# Editing a minibinder against an EthD domain-containing protein

The target is an EthD domain-containing protein from Sporocadaceae.

Target sequence: MAPVILNVAYPSGSDFNVEYYTSKHIPLAVEGWKAITSGLKDWKLYTPLGDNSPYAAVLEVTFESMEALVSVQTKAPAELQTKLKEDLVNYSTKPPSMWVSELKASL

Starting binder: DELLYMIAQGRIHFDGPELQQLLREFHDMLENADRVPLETIREKAREIMRLLRVLARDDEQKQRIARNFGVAAERWFASR

The predicted pose of the binder on its target:
Amino acid sequence: MAPVILNVAYPSGSDFNVEYYTSKHIPLAVEGWKAITSGLKDWKLYTPLGDNSPYAAVLEVTFESMEALVSVQTKAPAELQTKLKEDLVNYSTKPPSMWVSELKASL
Amino acid sequence: DELLYMIAQGRIHFDGPELQQLLREFHDMLENADRVPLETIREKAREIMRLLRVLARDDEQKQRIARNFGVAAERWFASR
Repeated sequence: MAPVILNVAYPSGSDFNVEYYTSKHIPLAVEGWKAITSGLKDWKLYTPLGDNSPYAAVLEVTFESMEALVSVQTKAPAELQTKLKEDLVNYSTKPPSMWVSELKASL
Repeated sequence: DELLYMIAQGRIHFDGPELQQLLREFHDMLENADRVPLETIREKAREIMRLLRVLARDDEQKQRIARNFGVAAERWFASR
């Protein structure tokens, strides 16, 4: 069973609000997802140094398995999904790109 | 995990409440595969495939996801 990462990347020029995202948005998602699975391992938010990045922010959410990731996607209550979607306007003027990565190697 | 990955791809890259509900139901069926008739699971996969093909019209990435979903489902059924 290999860890997987859900990547959530907000494009440059999105007026991305790091403080709101980390203090309000991420806790909302994490609390809800932890109620569904014990397989959420951590999250990390990165912002670029300098102006050469296509992204203003990249979130990496690590799950113990693909099953854990799919469980939060399919089992999240509709109310939580709506709250998360509607919260976007509070921290970004642009929607994110999302993709899933598999851990292949690490230290 | 191939079929689970394709469920995640459907959740991420497609809009529409009908598809999202079908993907939820399909995941639930897979979790309970021991207790769900195989043909019922197969019919759900076919329903998802039909909708994916309609929604993927004119979008190369979505067309790839629809094809890959089909391949992953075939492999899952072959393993049963």

Every structure and outcome here is a computer prediction, and none has been tested by experiment.

## Round 1: D1→S + L4→I + Y5→D + A8→M

At the binder's N-terminus, D1 touches the target's M66. In helix 1, L4 rests against target E67 and V70, Y5 meets M66 and V100, and A8 grazes L69, V70 and Q73.

These four swaps bring a steep decline in predicted binding, leaving no reliable placement for the binder. Trading an aromatic ring for a charge beside greasy residues could be costly, but the swaps can't be judged separately.

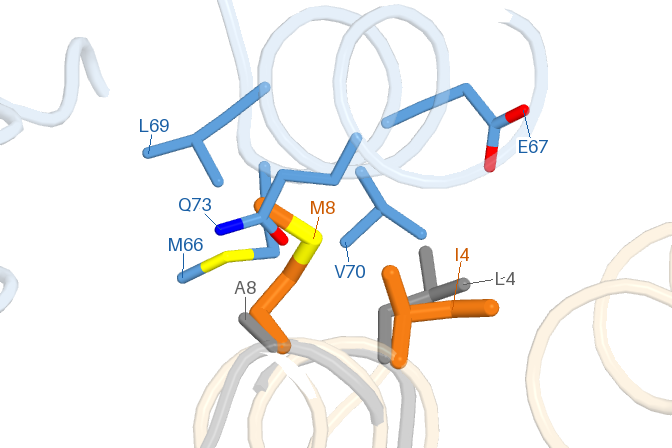
L4→I and A8→M overlaid on the earlier pose near target M66, E67, L69, V70 and Q73, with old side chains gray, new ones orange and target residues blue. Each close-up shows one of several predicted models, with close polar atoms joined by dashes; the text goes by what most predictions agree on, which may be fewer bonds.

## Round 2: L4→Y + I12→L + H13→W + L23→F

Binder L4 contacts target E67 and V70, and I12 leans on M98 in a target strand. Binder H13 only brushes M98, as does helix 2's L23 with target T74.

The binder is now predicted to bind far less readily, and its position becomes uncertain. Three new aromatic side chains may be too much bulk, though no single culprit can be named.

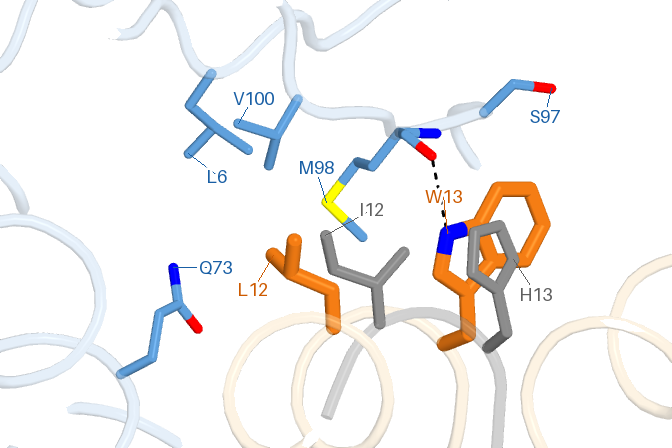
I12→L and H13→W near target L6, Q73, S97, M98 and V100.

## Round 3: E60→P

E60, in the binder's helix 4, has no lasting contact with the target.

This variant is expected to bind about the same, and the starting design remains the running best. Proline makes no steady contact either. It often disrupts helices, but appears to be tolerated at this spot away from the interface.

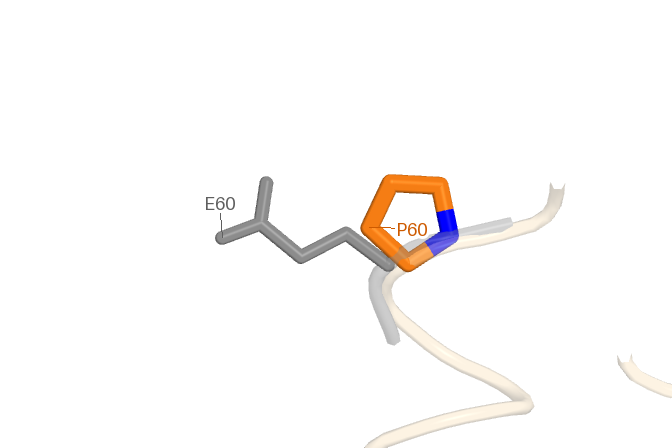
E60→P, with no target residue close enough to draw.

## Round 4: L4→V

This time binder L4, which lies against target E67 and V70, changes alone.

Following the swap, modelled binding is much weaker, with no dependable pose. Valine is hydrophobic too, but it is shorter and branches next to the backbone. It may fall short of the surface leucine covers, and it is less comfortable in a helix.

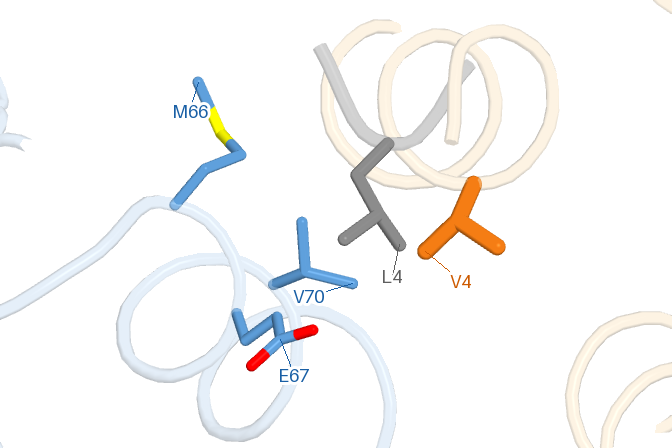
L4→V beside target M66, E67 and V70.

## Round 5: L4→F + I7→V + R24→L + E31→K

Binder L4 and I7 both touch target V70. On helix 2, R24 lies against target T74, while E31 forms a salt bridge with K75 and sits near the like-charged E67.

What follows is a severe impairment of predicted binding, and the complex no longer settles into a trustworthy arrangement. Lysine at 31 would face another positive charge in target K75, but the three accompanying swaps could matter as much.

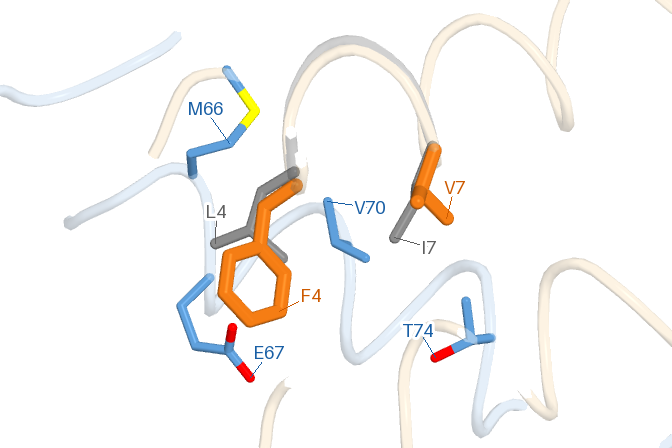
L4→F and I7→V overlaid on the earlier pose near target M66, E67, V70 and T74.

## Round 6: D1→R + H13→Y + R24→G + E31→Q

Binder D1 touches target M66, H13 skims M98, R24 meets T74, and E31 pairs with K75.

Against the running best, computed binding is judged far worse, and no convincing pose emerges. Glutamine cannot keep the salt bridge, and glycine removes a contacting side chain while probably loosening helix 2. Either could contribute.

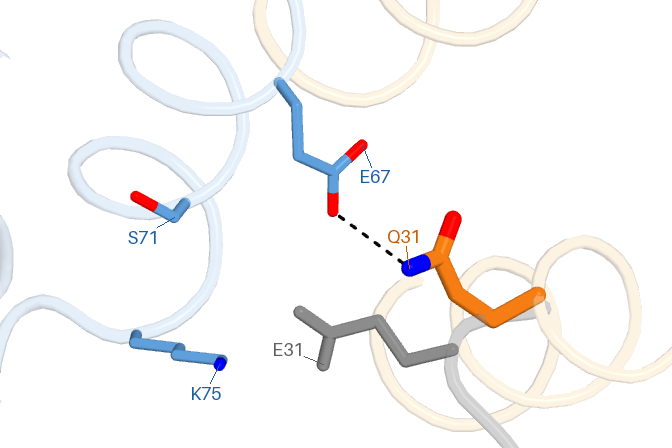
E31→Q near target E67, S71 and K75.

## Round 7: L4→W

Binder L4, next to target E67 and V70, becomes the largest amino acid.

The outcome is a sharp decline in predicted binding, with the binder's placement in doubt. Since smaller valine also fares badly alone, this site seems to need leucine's particular size and shape. Being hydrophobic is apparently not enough.

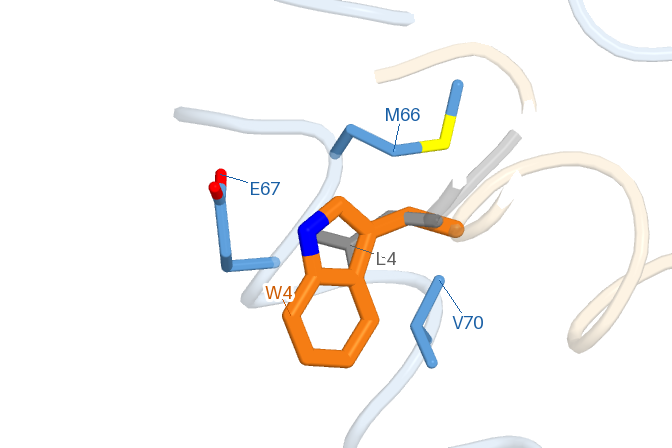
L4→W beside target M66, E67 and V70.

## Round 8: H13→I

H13, on the binder's helix 1, makes only glancing contact with target M98.

The binder is now expected to bind less readily. Isoleucine has no steady contact with the target, so the extra hydrophobic surface finds no partner. Losing such a faint touch doesn't fully explain the drop.

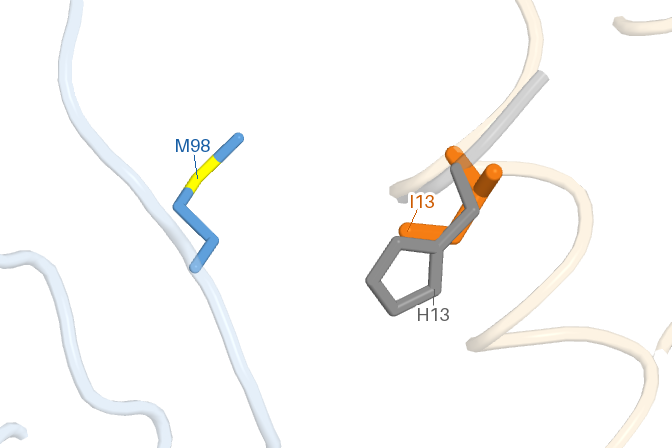
H13→I near target M98.

## Round 9: H27→Y

H27, on the binder's helix 2, hydrogen-bonds to target E67 and T74 and nestles against V70, S71 and T74.

This variant is predicted to bind far worse, and its pose can't be trusted. Tyrosine reaches farther than histidine, and its hydroxyl tip may have no room or suitable partner against this target helix.

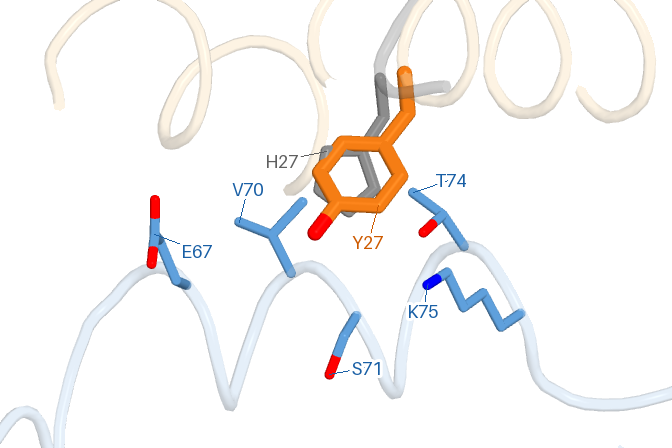
H27→Y among target E67, V70, S71, T74 and K75.

## Round 10: L4→V + I7→K + A8→F + E31→A

Binder L4 contacts target E67 and V70, I7 touches V70, A8 grazes L69, V70 and Q73, and E31 pairs with K75.

After these swaps, modelled binding is much weaker, and the binder finds no clear resting place. L4→V had that effect alone, so this round says little about the other three.

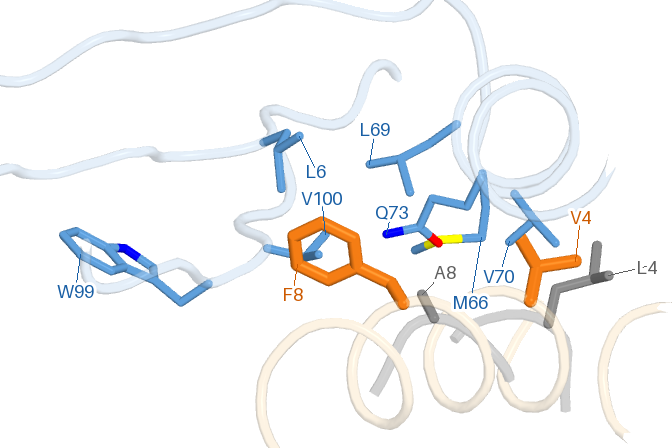
A8→F and L4→V overlaid on the earlier pose near target L6, M66, L69, V70, Q73, W99 and V100.

## Round 11: I7→M

Binder I7, on helix 1, presses against target V70.

A large impairment of predicted binding follows. Methionine still reaches V70, but binder D1 loses its contact with target M66. A flexible, unbranched side chain may seat the helix less firmly than isoleucine, although these modest contact changes hardly account for so large a drop.

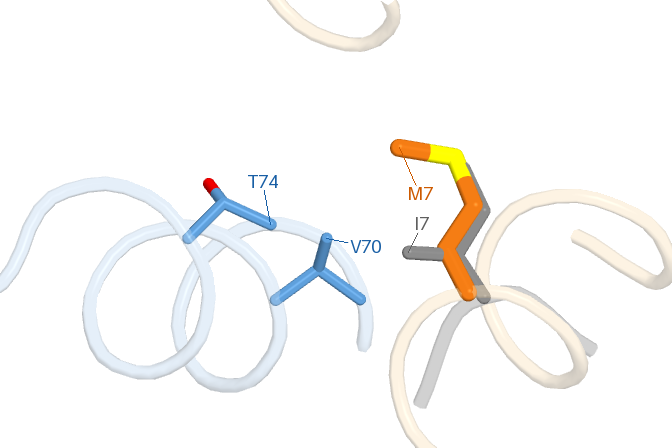
I7→M beside target V70 and T74.

## Round 12: E31→R

Binder E31 sits between opposite charges on the target, bridging to K75 while lying close to E67.

Computed binding is judged far worse than for the running best, and no credible pose remains. Arginine might seem a good match for E67, but it gives up the salt bridge and would repel K75. The K75 pairing probably matters more, which fits the declines in variants carrying lysine, glutamine or alanine here alongside other swaps.

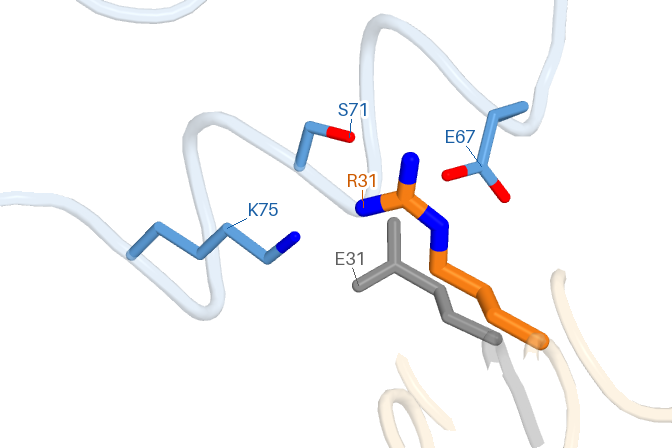
E31→R near target E67, S71 and K75.

## Round 13: A8→S

Binder A8, on helix 1, lies just within reach of target L69, V70 and Q73.

The outcome is a large improvement in predicted binding, and this variant becomes the running best. S8 hydrogen-bonds to target Q73, and binder R11 gains a hydrogen bond to target Q81. Serine likely suits the spot because it adds a polar group with very little bulk.

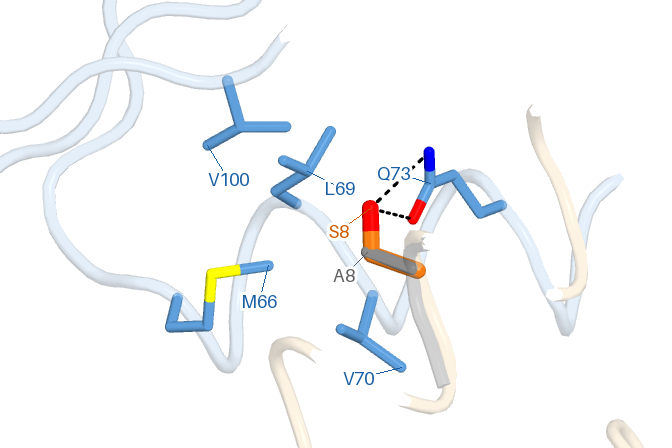
A8→S among target M66, L69, V70, Q73 and V100.

## Round 14: G10→I + R11→A + H27→F + K62→Q

Binder G10 and K62 have no steady target contacts. R11 lies along target Q73 and hydrogen-bonds to its backbone and to Q81. H27 hydrogen-bonds to target E67 and T74 and touches V70, S71 and T74.

The binder is now predicted to bind more readily, so all four swaps join S8 in the running best. A11 still touches Q73, and F27 lies across E67, V70, S71 and K75, but the hydrogen bonds from both positions are gone. I10 and Q62 stay clear of the target.

Elsewhere, binder R24 gains contact with target K75, and D28 forms a salt bridge to it. Binder L4 shifts from V70 to M66, while Y5 lets go of M66 and V100.

Phenylalanine may fit where tyrosine did not because it lacks the hydroxyl, and replacing glycine could steady helix 1. Neither swap is tested alone, so the gain belongs to the group.

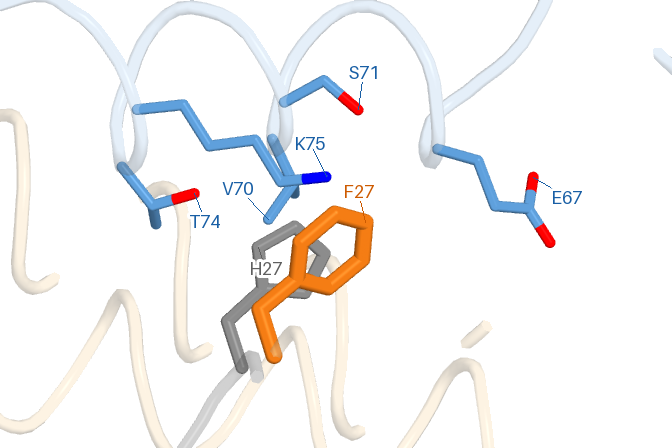
H27→F among target E67, V70, S71, T74 and K75.

## Round 15: S8→A

Binder S8, hydrogen-bonded to target Q73, returns to alanine in the new running best.

This variant is expected to bind worse, so serine stays. A8 only skims target M66, L69, V70 and Q73, and binder Y5's renewed contacts with M66 and V100 don't compensate. Serine is thus favored with or without R11, suggesting that its own hydrogen bond matters.

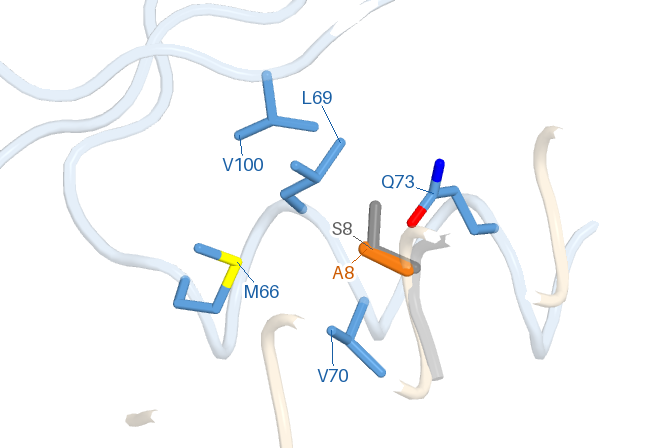
S8→A among target M66, L69, V70, Q73 and V100.

## Round 16: I12→G

Binder I12 reaches from helix 1 to M98 on a target strand.

Following this swap, modelled binding is weaker, and isoleucine is kept. G12 scarcely reaches M98. The likely cost is lost hydrophobic contact, perhaps along with a floppier helix.

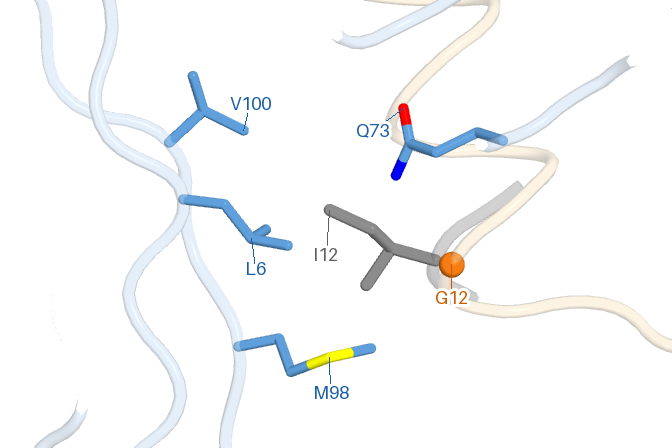
I12→G near target L6, Q73, M98 and V100.

## The final design

The overall best comes from round 14 and carries A8→S + G10→I + R11→A + H27→F + K62→Q. Its interface is modelled with confidence, and its predicted binding is far better than the starting design's.

Final binder: DELLYMISQIAIHFDGPELQQLLREFFDMLENADRVPLETIREKAREIMRLLRVLARDDEQQQRIARNFGVAAERWFASR

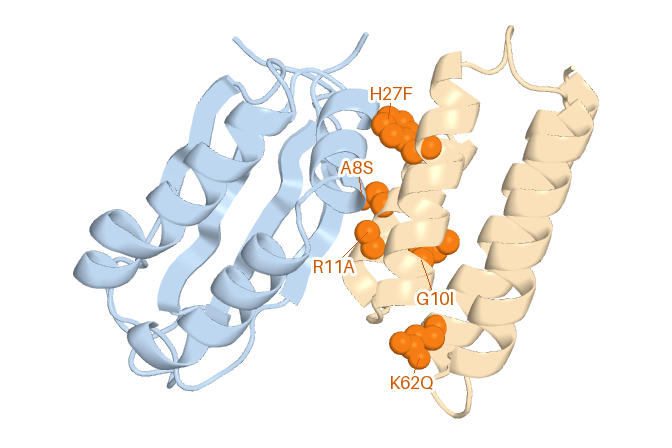
The final complex, with the target pale blue, the binder pale orange and side chains that differ from the start as orange spheres.

## What this target wants

The predictions favor two binder helices meeting the target's helical stretch from M66 to K75. On helix 1, they favor leucine at 4 against target M66 and E67, isoleucine at 7 against V70, and isoleucine at 12 against M98. The best-supported gain is a small hydrogen-bonding serine at 8, facing target Q73. Alanine appears sufficient at 11.

On helix 2, the favored design lays phenylalanine at 27 across target E67, V70, S71 and K75, though that swap is only seen with others. Acidic side chains at 28 and 31 pair with K75, and binder R24 rests against T74 and K75. Binder D15 also forms a salt bridge with target K85, and Q20 hydrogen-bonds to Q81, but neither was varied.

The predictions argue against valine or tryptophan at binder position 4, methionine at 7, glycine at 12, isoleucine at 13, tyrosine at 27 and a positive charge at 31. Overall, they favor closely fitted hydrophobic side chains, a small polar partner for target Q73 and negative charge around K75.